# Fitting a nanobody to a subtilisin inhibitor-like protein

How does a binder cover exposed hydrophobic side chains without stranding the charged groups beside them away from water? That is the problem posed by a largely helical site on a subtilisin inhibitor-like protein from Hyphomicrobiales, where leucines and a phenylalanine lie among aspartates, lysines and an arginine.

The target sequence: MPIRVALATAAVIATVVSAQAAKRLEVGQSGVLHTTALACPTLEGLQAVLKTAKADFDAGLAKAAAEGCKSYGKGMDIFVVEVPNAYVACIRPKGEKSCVWTTQDRVHAID

The starting nanobody (VHH): EVQLVESGGGLVQPGGSLRLSCAASGFTISDFQVSWVRQAPGKGLEWIGRIKKGGTLGYNPSLESLVTISRDNSKNTLYLQMNSLRAEDTATYYCARQGDPDRLGRGGGMAYWGQGTTVTVSS

Every structure and outcome here is a computed prediction, and none is a measurement. Numbering runs sequentially along each chain and follows no antibody scheme. All mutations are in the binder, and each is made in the working design, meaning the best so far, and compared with it.

(1) Arg97Tyr changes a CDR3 residue that only grazes target Phe57. Predicted affinity comes out about level, and the starting design is retained. The tyrosine is just as marginal a contact, and a new hydrogen bond from binder Tyr94 to target Ser71 brings no evident benefit.

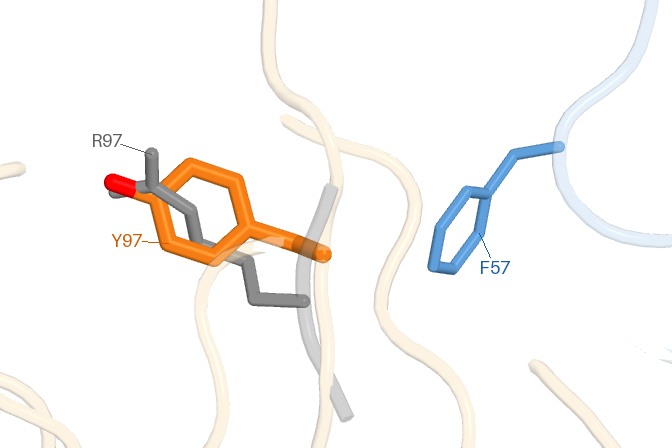
Arg97Tyr beside target Phe57, with the old side chain gray, the new one orange and the target residue blue. These views use one predicted model apiece and draw its polar contacts as dashes; the text goes by what most predictions agree on, which may be fewer bonds.

(2) Ala111Gly removes a CDR3 methyl group that rests on target Phe57, from a residue whose backbone hydrogen-bonds to target Arg106. The result is a large gain in predicted affinity, and this mutant becomes the working design. The backbone bond survives, binder Gln39 and Tyr94 gain hydrogen bonds to target Ser71, and Tyr94 also meets target Thr36. Glycine's small size or backbone freedom may let the framework settle closer.

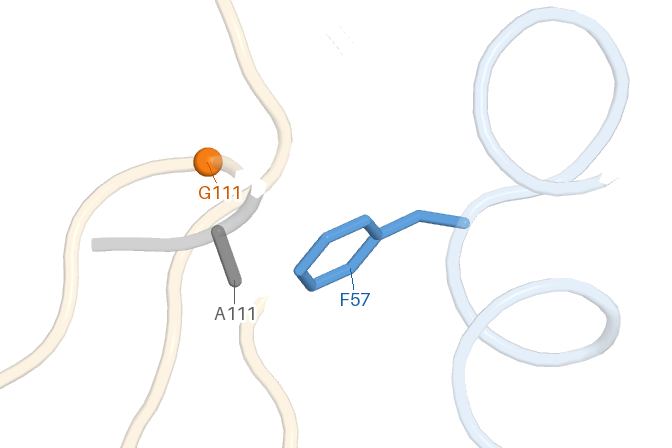
Ala111Gly beside target Phe57.

(3) Gly111Met puts a long, flexible side chain where glycine offers only its backbone bond to target Arg106. For this mutant, predicted affinity falls relative to the working design. Methionine lies against target Phe57 and Leu61, but the backbone bond disappears, along with hydrogen bonds to target Asp58 and Ser71. The added packing apparently cannot repay those losses.

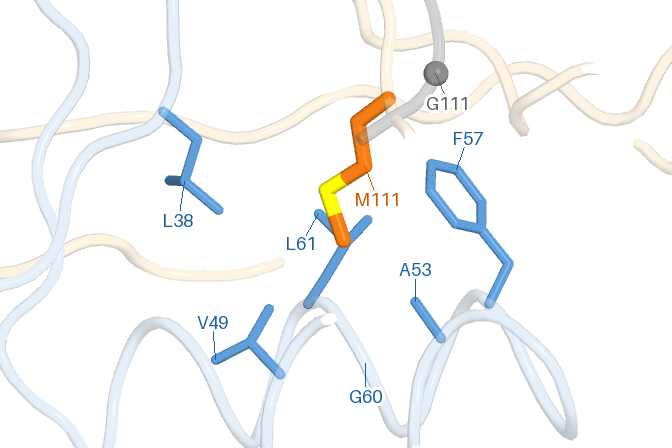
Gly111Met among target Leu38, Val49, Ala53, Phe57 and Leu61.

(4) Gly111Lys adds a positive side chain at the glycine bonded to target Arg106. Once it is introduced, the modelled interaction weakens sharply. No reliable pose emerges, so contacts cannot explain the loss, though crowding and repulsion from that arginine are both plausible.

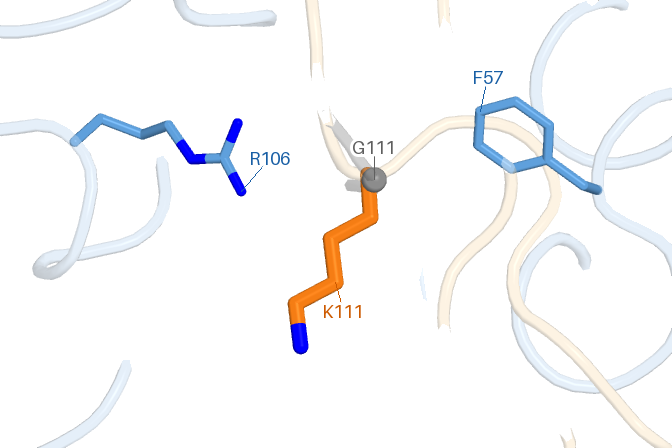
Gly111Lys laid onto the earlier design's pose, with target Phe57 and Arg106.

(5) Gln98Glu turns a CDR3 amide lying against target Phe57 into an acid of similar shape. The predicted outcome for binding is essentially no change, so Gln98 stays. Glutamate keeps the Phe57 contact, but the pose shifts, losing hydrogen bonds to target Asp58 and adding packing on target Phe57 and Leu61. These effects may roughly cancel.

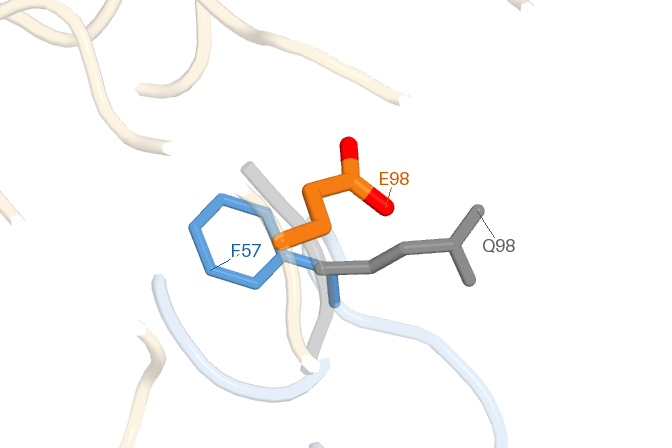
Gln98Glu beside target Phe57.

(6) Arg106Leu replaces the binder's own Arg106, a CDR3 residue that leans on target Tyr87. Computed against the working design, binding is about flat, and the mutation is not kept. Leucine finds no lasting partner, and binder Leu104 leaves target Lys54, which suggests that these contacts contribute little.

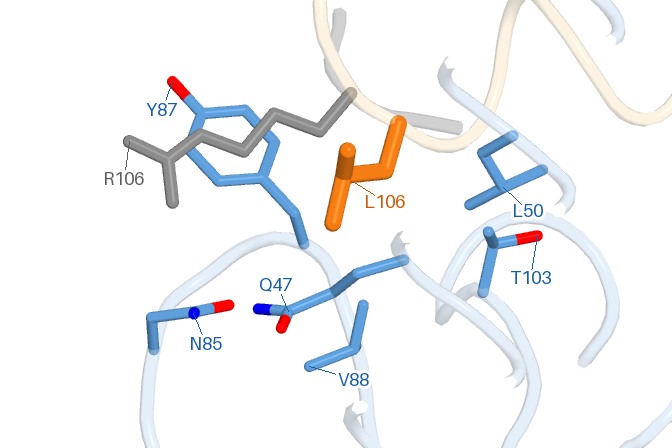
Binder Arg106Leu near target Gln47, Leu50, Tyr87 and Thr103.

(7) Gln33Glu places a negative charge on a CDR1 residue that hydrogen-bonds to target Asp58. Predicted affinity goes up, and Glu33 joins Gly111 in the working design. Glutamate packs against target Phe57 and Asp58 and hydrogen-bonds to the Asp58 backbone, while binder Ser35 and Trp47 lose their bonds to that residue. The new fit seems to outweigh both those losses and the like charges of nearby target Asp56 and Asp58.

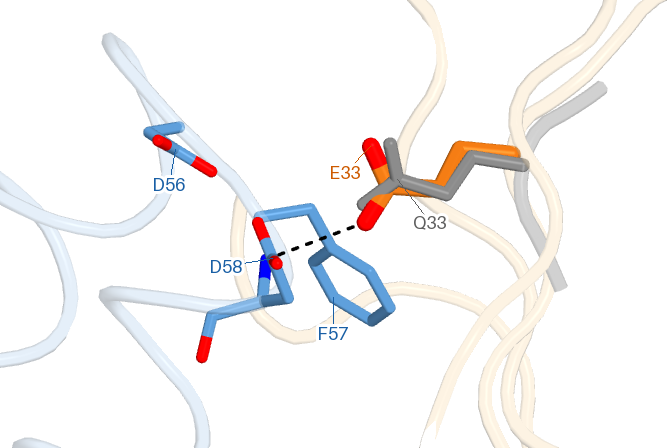
Gln33Glu with target Asp56, Phe57 and Asp58.

(8) Gly111Gln adds a neutral, polar side chain where the backbone meets target Arg106. As a result, much of the predicted affinity is lost. The mutant has no dependable pose to inspect, but since glutamine is uncharged, repulsion cannot be the whole trouble at this position.

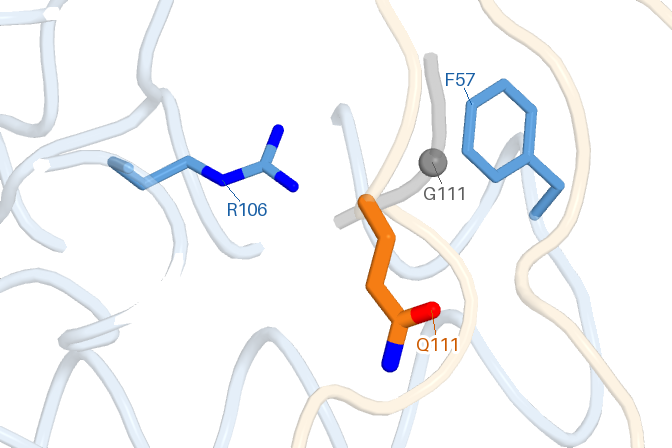
Gly111Gln with target Phe57 and Arg106.

(9) Ser35Asp changes a small CDR1 residue that just skims target Phe57, Asp58 and Leu61. This mutant's expected affinity falls far below that of the working design. Aspartate packs against Phe57, and binder Glu33 loses its bond to the target Asp58 backbone. A carboxylate is probably costly to bury beside an aromatic ring and another acid.

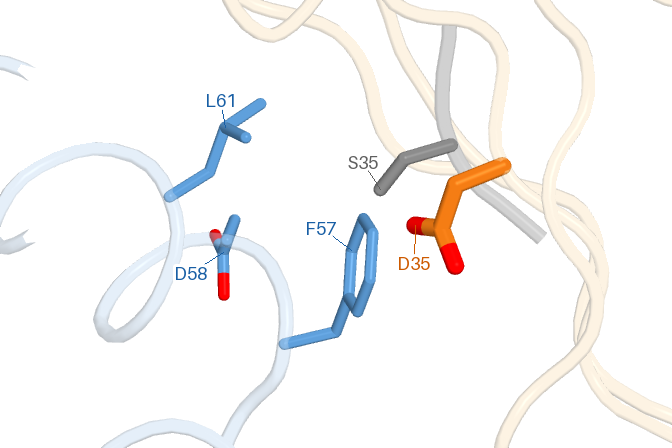
Ser35Asp with target Phe57, Asp58 and Leu61.

(10) Gly111Leu brings a branched hydrocarbon to the residue bonded to target Arg106. With it in place, the predicted interaction weakens greatly. Leucine keeps the backbone bond and reaches target Phe57, but binder Glu33 and Gln39 lose hydrogen bonds, and binder Leu45 parts from target Ala65. Bulk here seems to disturb the seating of the wider interface.

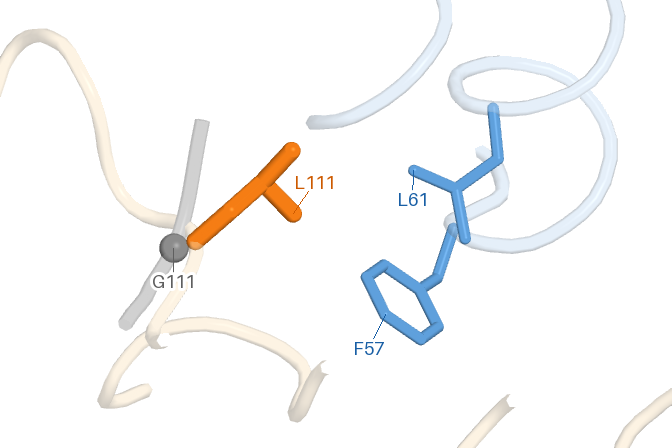
Gly111Leu with target Phe57 and Leu61.

(11) Arg97Lys keeps the positive charge at a CDR3 position that scarcely reaches target Phe57. The outcome for predicted binding is a steep decline. Lysine makes the same faint contact, so the interface offers no explanation. Arginine may help shape the loop in a way that tyrosine can match and lysine cannot.

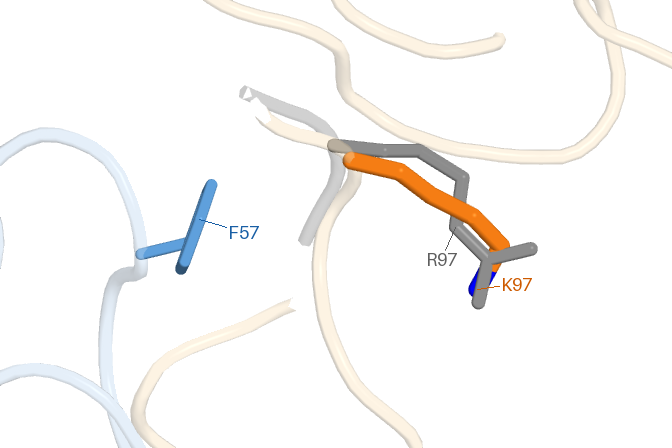
Arg97Lys beside target Phe57.

(12) Arg50Lys alters the CDR2 residue that lies against target Asp58 and forms a salt bridge with it. The computed comparison is strongly negative for binding. Lysine preserves both contacts, and binder Ser35 regains its bond to Asp58, yet binder Glu33 loses its backbone partner there, and binder Gln39 and Tyr94 lose bonds to target Ser71. Arginine's reach and flat guanidinium group may set a geometry that charge alone cannot.

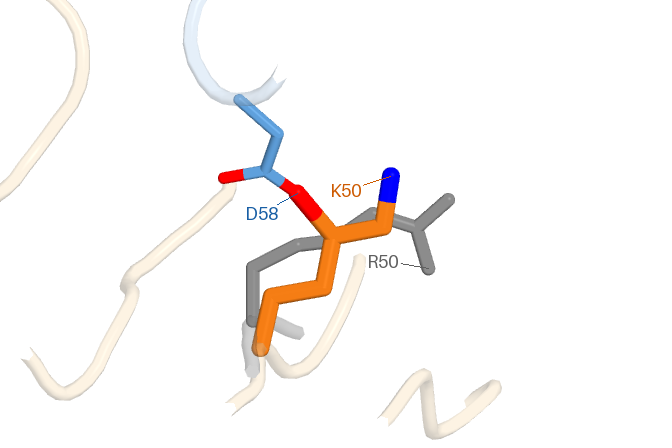
Arg50Lys beside target Asp58.

(13) Glu33Ile substitutes a hydrocarbon for the CDR1 acid that contacts target Phe57 and bonds to the target Asp58 backbone. Predicted affinity goes down. Isoleucine removes the like-charge pairing but hardly reaches either residue, supporting the idea that glutamate's fit is worth its electrostatic cost.

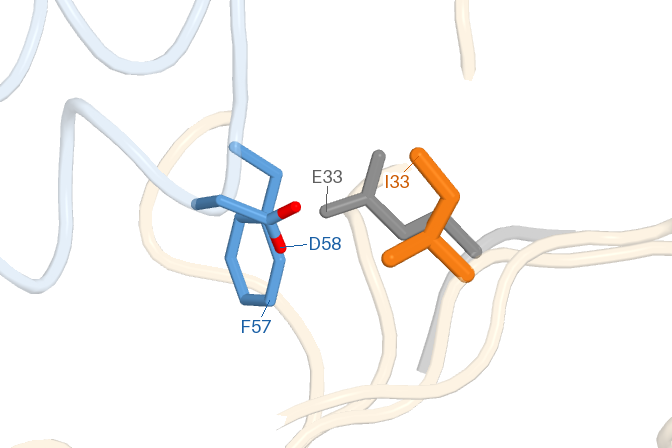
Glu33Ile with target Phe57 and Asp58.

(14) Arg97Val puts a short, branched side chain in place of the arginine that brushes target Phe57. A great deal of predicted affinity is lost as a result. Valine holds no consistent target contact, the pose shifts, and binder Glu33 loses its bond to the target Asp58 backbone. This again suggests an indirect, structural role for position 97.

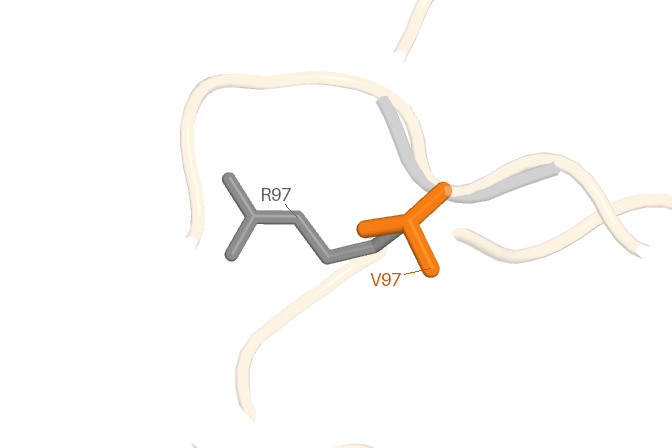
Arg97Val with the old binder laid onto the new pose and no target residue close enough to draw.

(15) Ser35Tyr installs a large ring where serine lightly touches target Phe57, Asp58 and Leu61. Relative to the working design, this mutant's modelled affinity drops steeply. Tyrosine packs against all of them and hydrogen-bonds to Asp58, but binder Glu33 loses its bond there and binder Leu45 leaves target Ala65. The ring may act as a wedge, gaining local contacts at the expense of the overall fit.

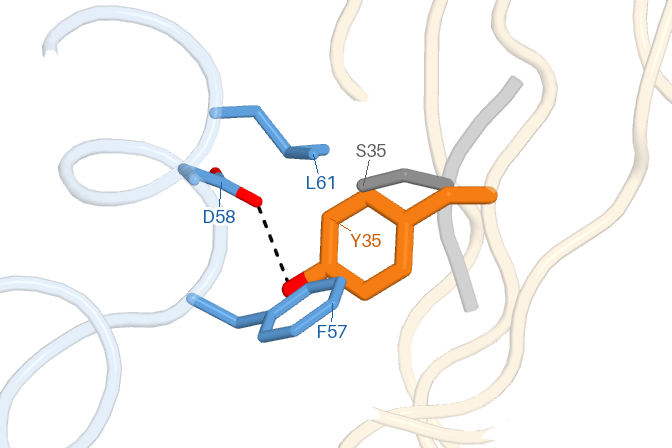
Ser35Tyr with target Phe57, Asp58 and Leu61.

(16) Gly111Ala restores the original residue at the backbone contact with target Arg106, now with binder Glu33 present. Once the methyl returns, the predicted interaction weakens sharply. Alanine keeps the backbone bond and touches target Phe57 again, while binder Glu33 and Gln39 lose hydrogen bonds, as they do with leucine. Even one carbon appears to be too much.

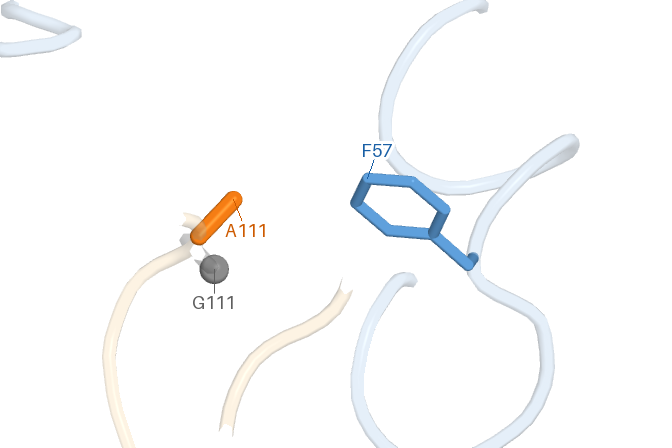
Gly111Ala beside target Phe57.

(17) Gly111Asp sets a negative side chain on the residue whose backbone bonds to the positive target Arg106. The predicted outcome is a severe decline in binding. No trustworthy pose is available to explain it, but opposite charge evidently does not make up for losing glycine.

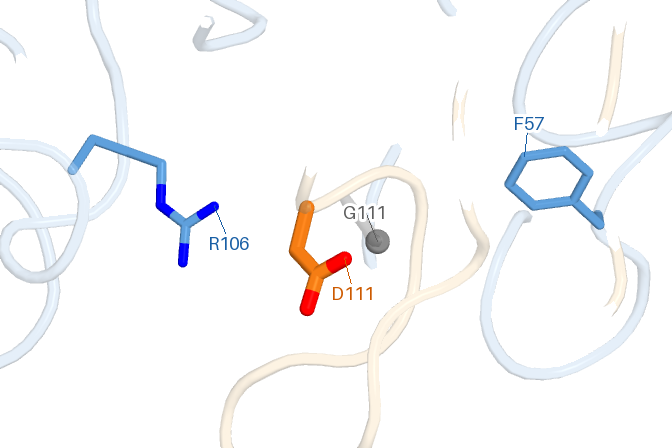
Gly111Asp with target Phe57 and Arg106.

(18) Met110Leu reshapes a hydrophobic CDR3 side chain that rests against target Leu38, Thr103 and Arg106. Computed against the working design, the change is positive for binding, and Leu110 is carried forward. Leucine keeps target Leu38 and Thr103 and trades the arginine for target Leu46 and Leu50. Its branched, less flexible shape probably suits this leucine-lined patch.

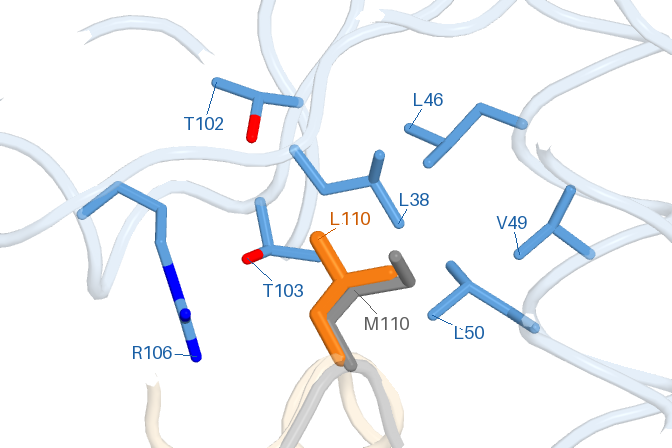
Met110Leu among target Leu38, Leu46, Leu50, Thr103 and Arg106.

(19) Ala96Trp greatly enlarges a residue at the base of CDR3 that sits against target Phe57. Predicted affinity goes far down. Tryptophan spreads across target Leu38, Phe57 and Leu61, and binder Trp113 gains contacts, but binder Glu33 loses its packing and hydrogen bond at target Asp58. The indole likely pushes CDR1 out of position.

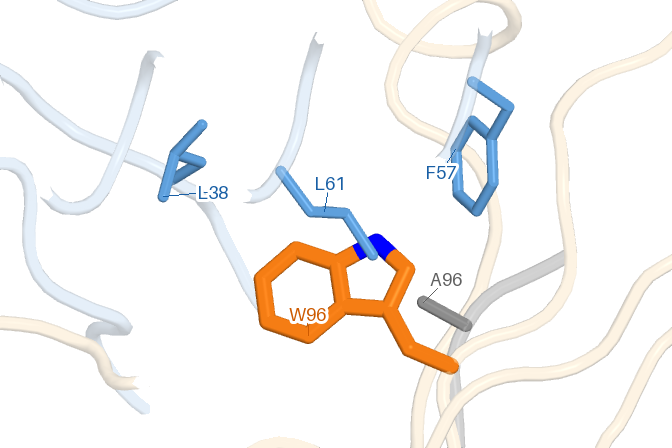
Ala96Trp with target Leu38, Phe57 and Leu61.

The best design overall is Gln33Glu + Met110Leu + Ala111Gly, which has a confidently modelled interface and is predicted to bind far better than the start.

Its sequence: EVQLVESGGGLVQPGGSLRLSCAASGFTISDFEVSWVRQAPGKGLEWIGRIKKGGTLGYNPSLESLVTISRDNSKNTLYLQMNSLRAEDTATYYCARQGDPDRLGRGGGLGYWGQGTTVTVSS

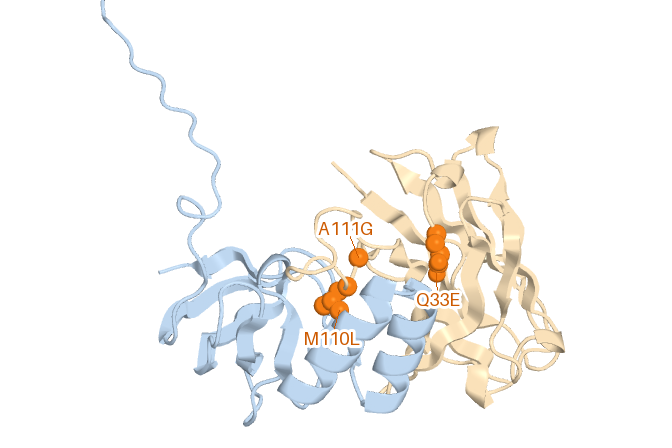
The final complex, with the target pale blue, the binder pale orange and the side chains that differ from the start as orange spheres.

For this target, the predictions favor a binder that lies close against target Phe57 and Leu61. That means small binder residues nearby: Ser35, Ala96 and above all Gly111, where every alternative tried fares worse. Hydrophobic bulk is favored at binder position 110, where leucine meets target Leu38, Leu46 and Leu50. Around target Asp58, the preferred binder residues are Arg50 for the salt bridge and Glu33 for packing and a bond to the backbone.

The binder's framework also carries much of the modelled interface, although no mutation tests it. Its Val37, Trp47 and Trp113 cover target Leu61, its Gln39 and Tyr94 bond to target Ser71, and its Gly114 backbone bonds to target Thr36.

The predictions argue against large rings at binder positions 35 and 96, an acid at 35, and lysine or valine at 97, however little that position touches. They also warn against treating lysine as a stand-in for Arg50. Binder positions 98 and 106 each tolerate the one substitution tried. Extra contacts at a mutated residue often accompany a worse prediction, so judge each mutation by what happens across the whole interface.